Scientist: A glutamate on a helix of our target, Oscillibacter 50S ribosomal protein L29, meets two serines and a leucine of an antibody Fv.

The target is: MSVYTTEELLEAKRSIASTLGKCEKAVLKLAPGKSQHTLTVRRIRAFQISLELIDQALKDAEPEITTNL

The starting antibody is: VH: EVQLVQSGAEVKKPGSSVKVSCKASGYTVVPYLIHWVRQAPGQGLEWIGEISMLSARTNYNQKFKDRATLTVDKSTSTAYMELSSLRSEDTAVYYCARGDLVLGPGDPLDIWGQGTLVTVSS VL: DIQMTQSPSSVSASVGDRVTITCKASQGDRDYFAWYQQKPGKSPKLLIYAANNLASGVPSRFSDSGSGTDFTLTISSLQPEDFATYFCQQTRYRPYTFGGGTKVEIK

Predicted complex (target, then binder):
Amino acid sequence: MSVYTTEELLEAKRSIASTLGKCEKAVLKLAPGKSQHTLTVRRIRAFQISLELIDQALKDAEPEITTNL
Amino acid sequence: EVQLVQSGAEVKKPGSSVKVSCKASGYTVVPYLIHWVRQAPGQGLEWIGEISMLSARTNYNQKFKDRATLTVDKSTSTAYMELSSLRSEDTAVYYCARGDLVLGPGDPLDIWGQGTLVTVSS
Amino acid sequence: DIQMTQSPSSVSASVGDRVTITCKASQGDRDYFAWYQQKPGKSPKLLIYAANNLASGVPSRFSDSGSGTDFTLTISSLQPEDFATYFCQQTRYRPYTFGGGTKVEIK
Repeated sequence: MSVYTTEELLEAKRSIASTLGKCEKAVLKLAPGKSQHTLTVRRIRAFQISLELIDQALKDAEPEITTNL
Repeated sequence: EVQLVQSGAEVKKPGSSVKVSCKASGYTVVPYLIHWVRQAPGQGLEWIGEISMLSARTNYNQKFKDRATLTVDKSTSTAYMELSSLRSEDTAVYYCARGDLVLGPGDPLDIWGQGTLVTVSS
Repeated sequence: DIQMTQSPSSVSASVGDRVTITCKASQGDRDYFAWYQQKPGKSPKLLIYAANNLASGVPSRFSDSGSGTDFTLTISSLQPEDFATYFCQQTRYRPYTFGGGTKVEIK
């Protein structure tokens, strides 16, 4: 059984977000319909999915709190 | 550039429902959540919930869980918030805002819609 | 819910003054913290997120500091366009909560 720590998940999120930013800049320089553009779009999508899964893992550790106001 | 444009102001009677739309315009490849936040007249800000524009996964403030429904239409890049069983205390400006997953932990709200005034009066 | 105690509730200051606004969270993490500016009749605008990351277009006179549960927004030299209400927000624990706001008035 393996559970990633909050610190590990935050670092992974940072690293993937940095790489996503580079891909976003690169895709603007590529011609739509060419193979390099298609590949870069697929990578961007994969990183988006990864970031959402990491974010959900971070949020699943949050306590449920009920307050009467 | 990305903009969030909300539907117009609404006047509702107690017990009815309202559905506010939030259309994202402009191209973006970054993953993001749409958060819903309201502000009663002269009051602070209150978080209602969030929905992923990627997966449609939702998280709600438990205060609103039984009355609020968040949905998305990915084909039109539009998020919706429906609030049912309206009461006079639901009178507020309702905002949608983008939580940009790339900016860092905690999903800071970097783009806000213009707000939608919902007035609930008998 | 995480309690966000923001002070002062208002401040009146002159152009050029240094203004500080504090926010105390009952539990917190500076990486899950943000500051917003709201001008009358407008939607909030992100100023600062995750410990001194200025949002795009935010002037360098804005900064934050803090640790654990205590956070401070500083405007180093107040300008006329800084008349607004300022809110802190925590995003570590759901439901995400905002401070009660600080209205900054220019004399």

Colleague: That is target E52. All structures and binding outcomes here are computed, with no experimental measurement behind them. Numbering is sequential along each chain, and the template is the best design so far.

Scientist: Heavy-chain P31 rests on target Q48, and heavy-chain S52 hydrogen-bonds to target E52. Suppose P31A and S52T go in. What happens?

Colleague: Binding probably weakens. The mutant has no reliable pose, so neither replacement can be singled out.

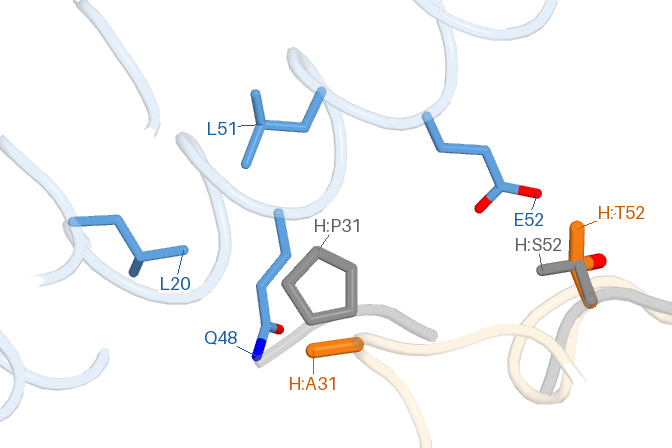
Heavy-chain P31A and S52T overlaid on the earlier pose near target Q48 and E52, with old side chains gray, new ones orange and target residues blue. The close-ups each come from a single predicted structure, whose polar contacts are dashed; a bond that most other predictions lack is treated as absent in the text.

Scientist: Heavy-chain V29 touches target I44, and its backbone bonds to Q48. Should V29Y go into affinity maturation?

Colleague: Yes, predicted binding improves, making this the template. The pose shifts, and tyrosine keeps the backbone bond while covering target L20, G21 and E24. Its broad ring probably suits the space over glycine.

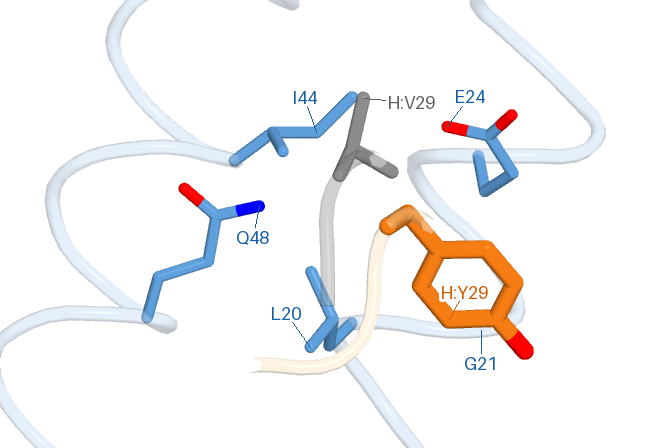
Heavy-chain V29Y with target L20, G21, E24, I44 and Q48.

Scientist: Heavy-chain L101 lies against target E52 and D55, its backbone bonding to K13; light-chain Y96 grazes target K59. Up, down or flat for L101F with Y96H?

Colleague: Down, as modelled. Phenylalanine adds packing against target K13 and L51, but histidine makes no lasting contact, and heavy-chain Y29 leaves target L20 and G21, perhaps outweighing the gain.

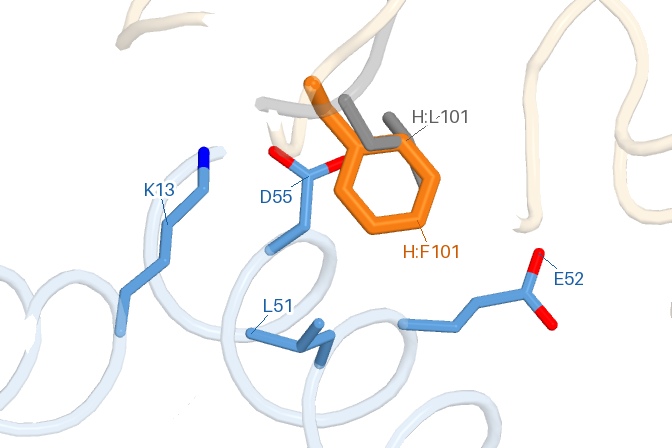
Heavy-chain L101F with target K13, L51, E52 and D55.

Scientist: Heavy-chain L54 touches target R45, Q48 and I49; light-chain Y93 touches target P63. Suppose we introduce L54W and Y93I?

Colleague: Binding likely weakens sharply. No dependable pose emerges, so crowding by tryptophan is only a guess.

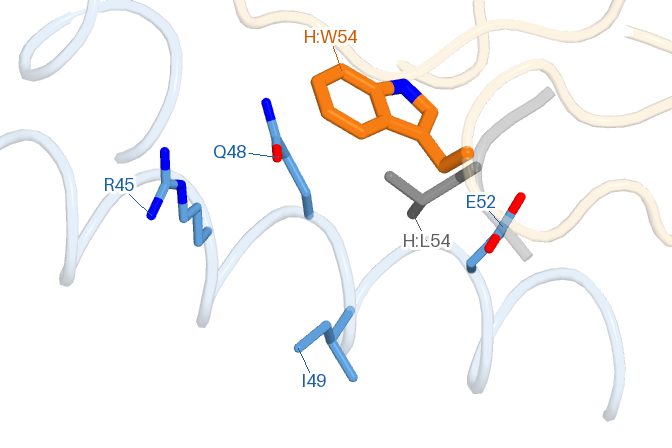
Heavy-chain L54W with target R45, Q48, I49 and E52.

Scientist: Heavy-chain G104 brushes target K13; light-chain D31 has no stable contact. Should G104A and D31L go in?

Colleague: Yes, predicted binding rises, and both join the template. Their own contacts are unchanged, but heavy-chain D107 gains a salt bridge to target K13, while heavy-chain R57 loses its bond to target Q56. The benefit may be indirect.

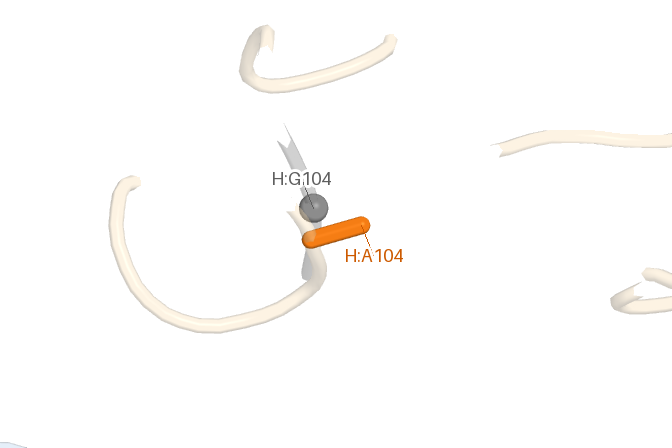
Heavy-chain G104A, with no target residue near enough to draw.

Scientist: Heavy-chain Y29 covers target L20, G21 and E24; heavy-chain S55 bonds to target E52. Which way does binding go with Y29N and S55Y?

Colleague: Far down, in the prediction, with no trustworthy pose. Losing the ring or enlarging the serine could each be costly.

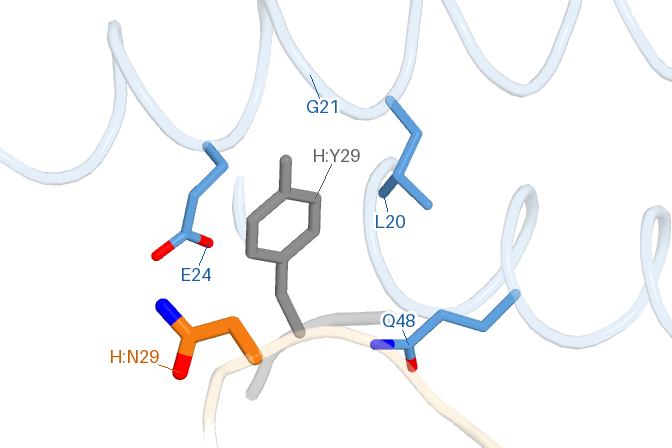
Heavy-chain Y29N overlaid on the earlier pose near target L20, G21 and E24.

Scientist: Suppose heavy-chain L101, against target E52 and D55, takes the lone replacement L101D?

Colleague: Expected binding falls steeply. The pose is uncertain, but those two acids would plausibly repel an aspartate.

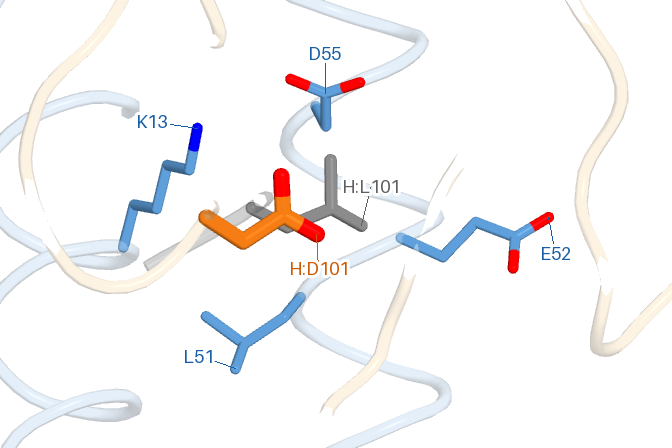
Heavy-chain L101D overlaid on the earlier pose near target E52 and D55.

Scientist: Heavy-chain Y29 covers the target's G21 patch, heavy-chain N59 bonds to target Q56, and light-chain Y96 now rests on target K59. Should Y29F, N59D and Y96D advance?

Colleague: No, they appear to undermine modelled binding. Phenylalanine moves toward target V27 and I44, and neither aspartate holds a contact. Any of these changes might be responsible.

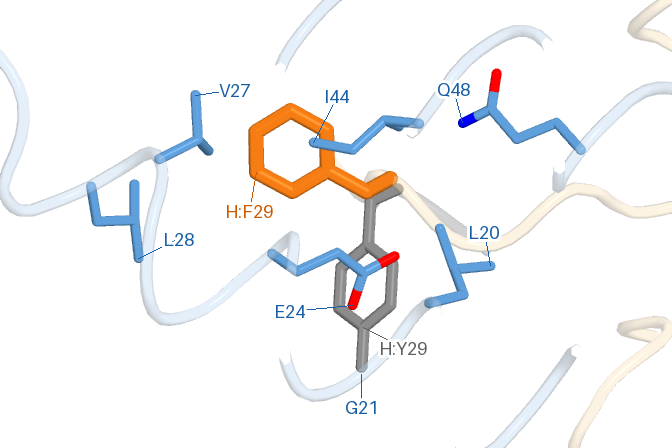
Heavy-chain Y29F with target L20, G21, E24, V27 and I44.

Scientist: Heavy-chain D107 pairs with target K13 and K59 but sits near acidic D55. Up, down or flat for D107K?

Colleague: Far down, by prediction, with no settled pose. Facing two lysines with another positive charge probably outweighs any attraction to target D55.

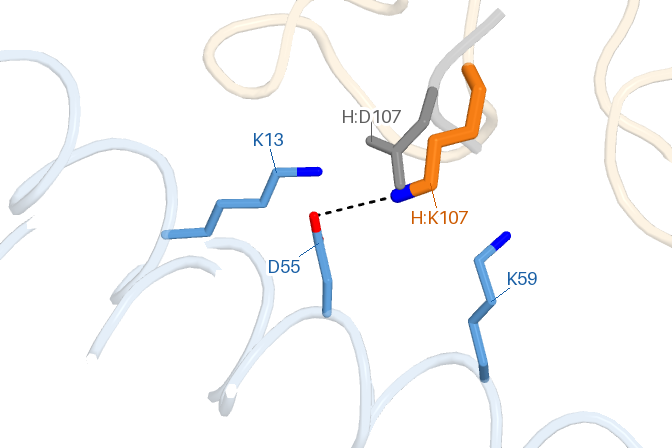
Heavy-chain D107K with target K13, D55 and K59.

Scientist: Heavy-chain L101 meets target E52 and D55; heavy-chain V102 meets target A17. What would L101T with V102I do?

Colleague: Probably weaken binding. In a shifted pose, threonine loses target E52, isoleucine trades A17 for K13, and the salt bridge to K13 disappears. Threonine may be too short to replace leucine.

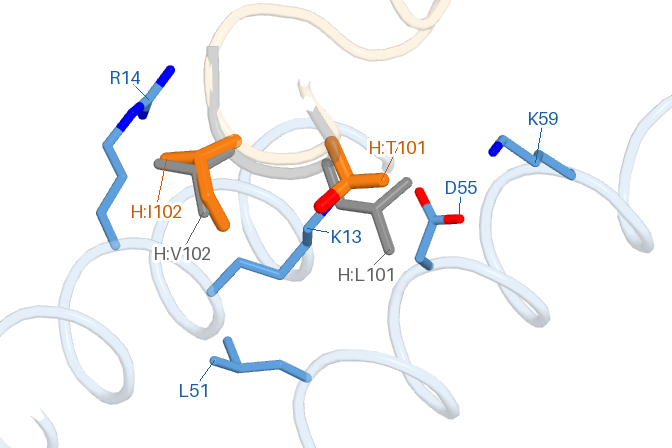
Heavy-chain L101T and V102I near target K13 and D55, with the old binder overlaid on the new pose.

Scientist: Heavy-chain S55 bonds to target E52; light-chain Y96 lies against target K59. Are S55H and Y96I worth including?

Colleague: No, predicted binding is much poorer, and the pose is unresolved. Histidine may fit badly where serine bonded, or the tyrosine ring may be missed.

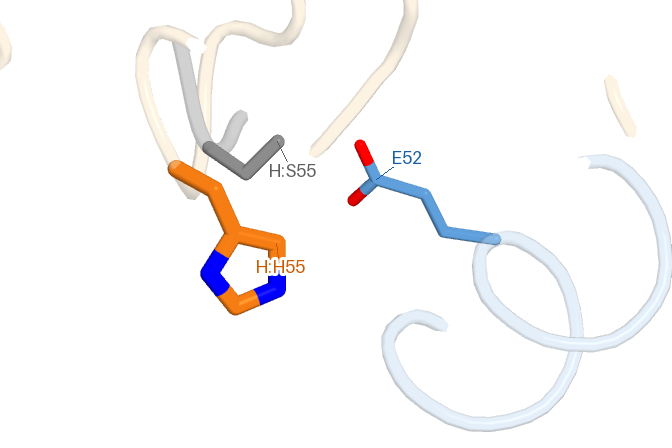
Heavy-chain S55H with target E52.

Scientist: Return to heavy-chain Y29, over target L20 and G21, and heavy-chain N59, bonded to target Q56. Up, down or flat for Y29N with N59H?

Colleague: Far down, as computed. Histidine preserves the bond, whereas asparagine touches target E24 and I44 but abandons L20 and G21. That suggests the ring matters, without isolating it.

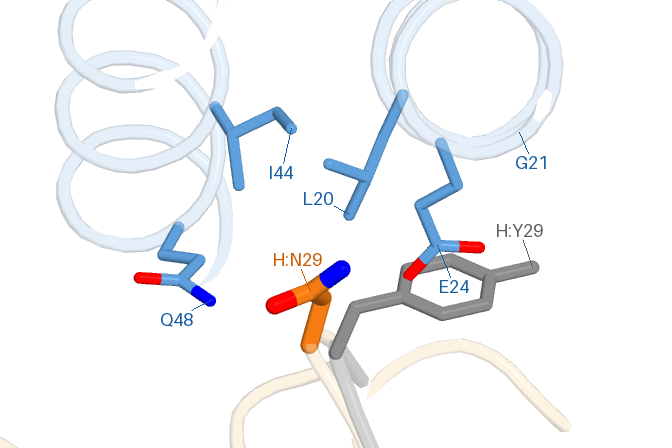
Heavy-chain Y29N with target L20, G21, E24 and I44.

Scientist: Heavy-chain P31 touches target Q48 and L51; light-chain Y96 touches target K59. Suppose P31E and Y96W are introduced?

Colleague: Binding likely drops greatly, and no convincing pose remains. Charge beside a leucine, lost loop rigidity or tryptophan's bulk could contribute.

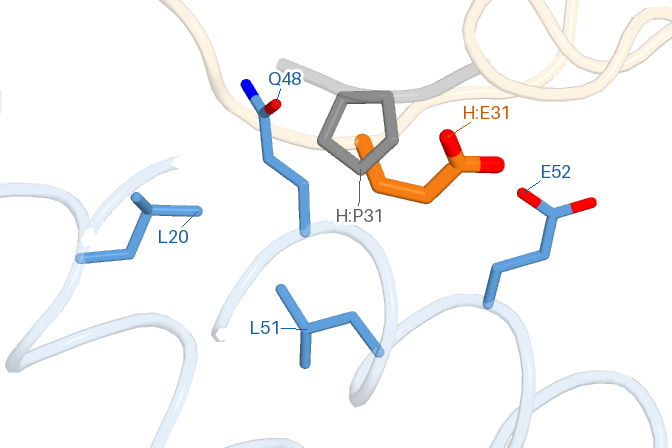
Heavy-chain P31E with target L20, Q48, L51 and E52.

Scientist: Heavy-chain V30 and A56 make no persistent target contact. Should V30T and A56G go forward?

Colleague: Yes, modelled binding improves, and this mutant becomes the template. Neither new residue engages the target. Light-chain Q27 gains target I65 and heavy-chain L54 loses target R45, which does not clearly explain the result.

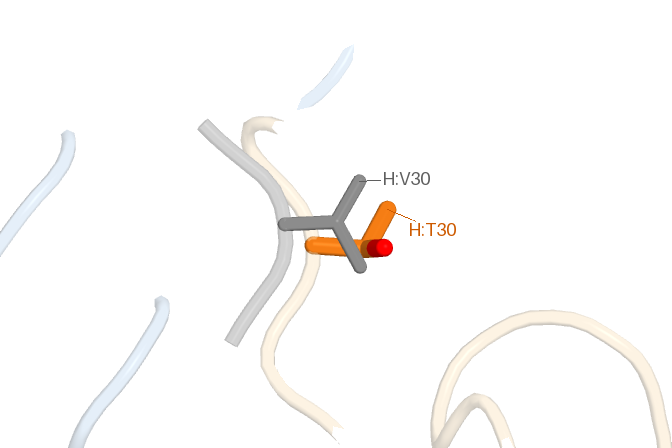
Heavy-chain V30T, with no target residue near enough to draw.

Scientist: Heavy-chain L103 and A104 also lack lasting contacts. Up, down or flat for L103I with A104G?

Colleague: About flat, in the prediction, so the template stays. Glycine skims target K13, while the K13 salt bridge and contacts with target L10 and P63 drop away, suggesting these are dispensable here.

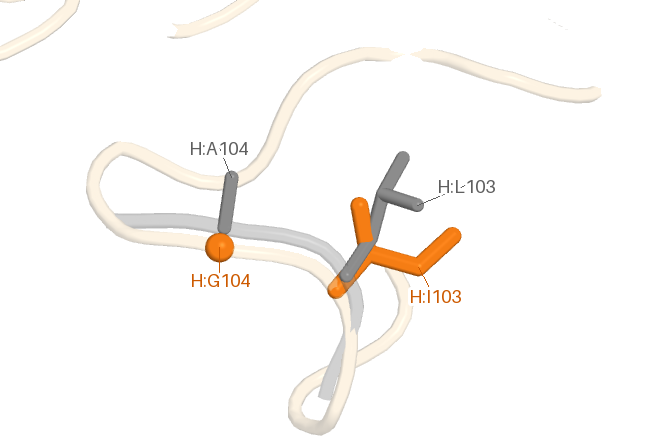
Heavy-chain L103I and A104G, with no target residue near enough to draw.

Scientist: Heavy-chain S52 bonds to target E52, heavy-chain G99 has no regular partner, and light-chain R94 grazes target K59 and D60. Suppose we combine S52H, G99N and R94Y?

Colleague: Binding likely improves, and all three enter the template. Histidine lies against target E52 and Q56 and bonds to D55, while the heavy-chain backbone at 53 to 55 bonds to target E52. Tyrosine rests on target K59, perhaps relieving charge repulsion; asparagine finds no partner. The K13 salt bridge is lost, and the credit cannot be divided.

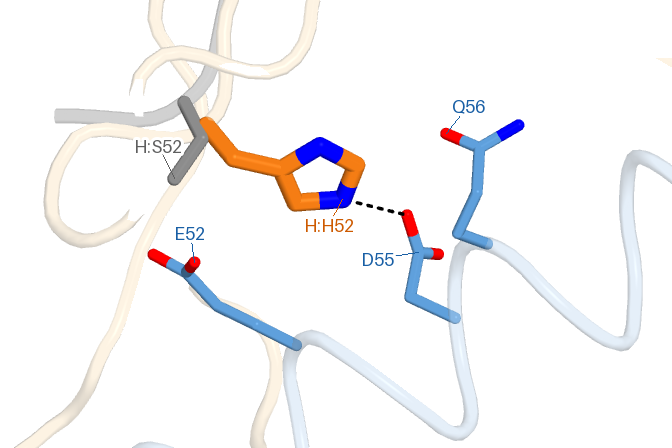
Heavy-chain S52H with target E52, D55 and Q56.

Scientist: Heavy-chain L33 just reaches target D55 and K59. Should L33Y go in?

Colleague: No, predicted binding suffers badly. Tyrosine makes only glancing contacts, and the pose shifts, breaking backbone bonds from heavy-chain Y29 and M53 to target Q48 and E52. The ring is probably too large here.

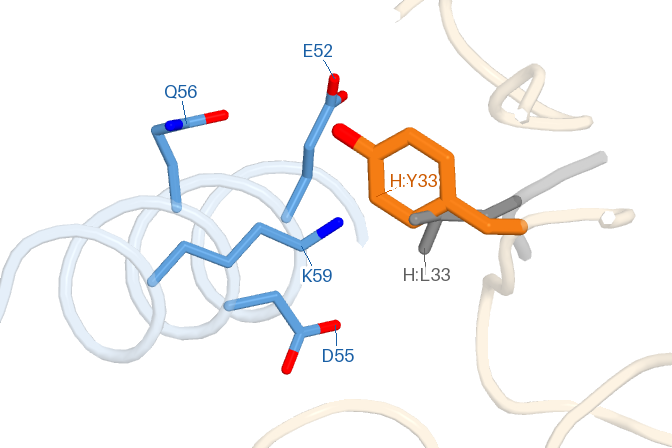
Heavy-chain L33Y with target E52, D55, Q56 and K59.

Scientist: Which design ranks highest?

Colleague: The one carrying heavy-chain V29Y, V30T, S52H, A56G, G99N and G104A with light-chain D31L and R94Y. Its predicted binding is far better than the start's, with a confidently modelled interface.

Its sequence is: VH: EVQLVQSGAEVKKPGSSVKVSCKASGYTYTPYLIHWVRQAPGQGLEWIGEIHMLSGRTNYNQKFKDRATLTVDKSTSTAYMELSSLRSEDTAVYYCARNDLVLAPGDPLDIWGQGTLVTVSS VL: DIQMTQSPSSVSASVGDRVTITCKASQGDRLYFAWYQQKPGKSPKLLIYAANNLASGVPSRFSDSGSGTDFTLTISSLQPEDFATYFCQQTRYYPYTFGGGTKVEIK

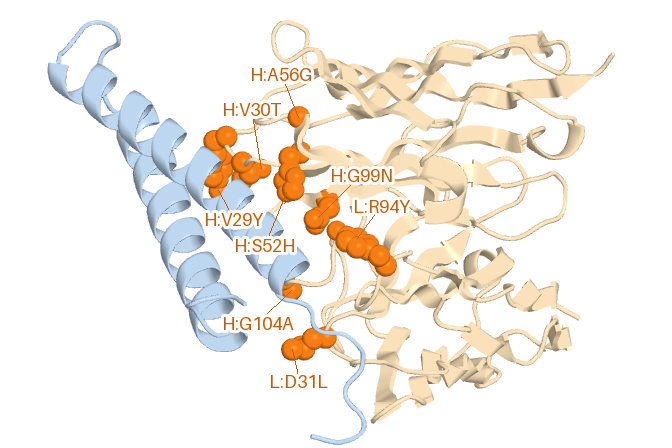
The final complex, target pale blue and binder pale orange, with side chains differing from the start as orange spheres.

Scientist: What does this target want from a binder?

Colleague: From single replacements, the predictions favor heavy-chain tyrosine at 29 over target L20, G21 and E24, heavy-chain leucine at 101 against target E52 and D55, and heavy-chain aspartate at 107 facing target K59.

Combined replacements, less decisively, favor heavy-chain P31 against target Q48 and L51, heavy-chain H52, L54 and small, polar S55 around target E52, and light-chain tyrosines at 94 and 96.

On the heavy chain, the predictions argue against an acid at 101, a positive charge at 107, a bulky ring at 33 and, probably, a small polar residue at 29.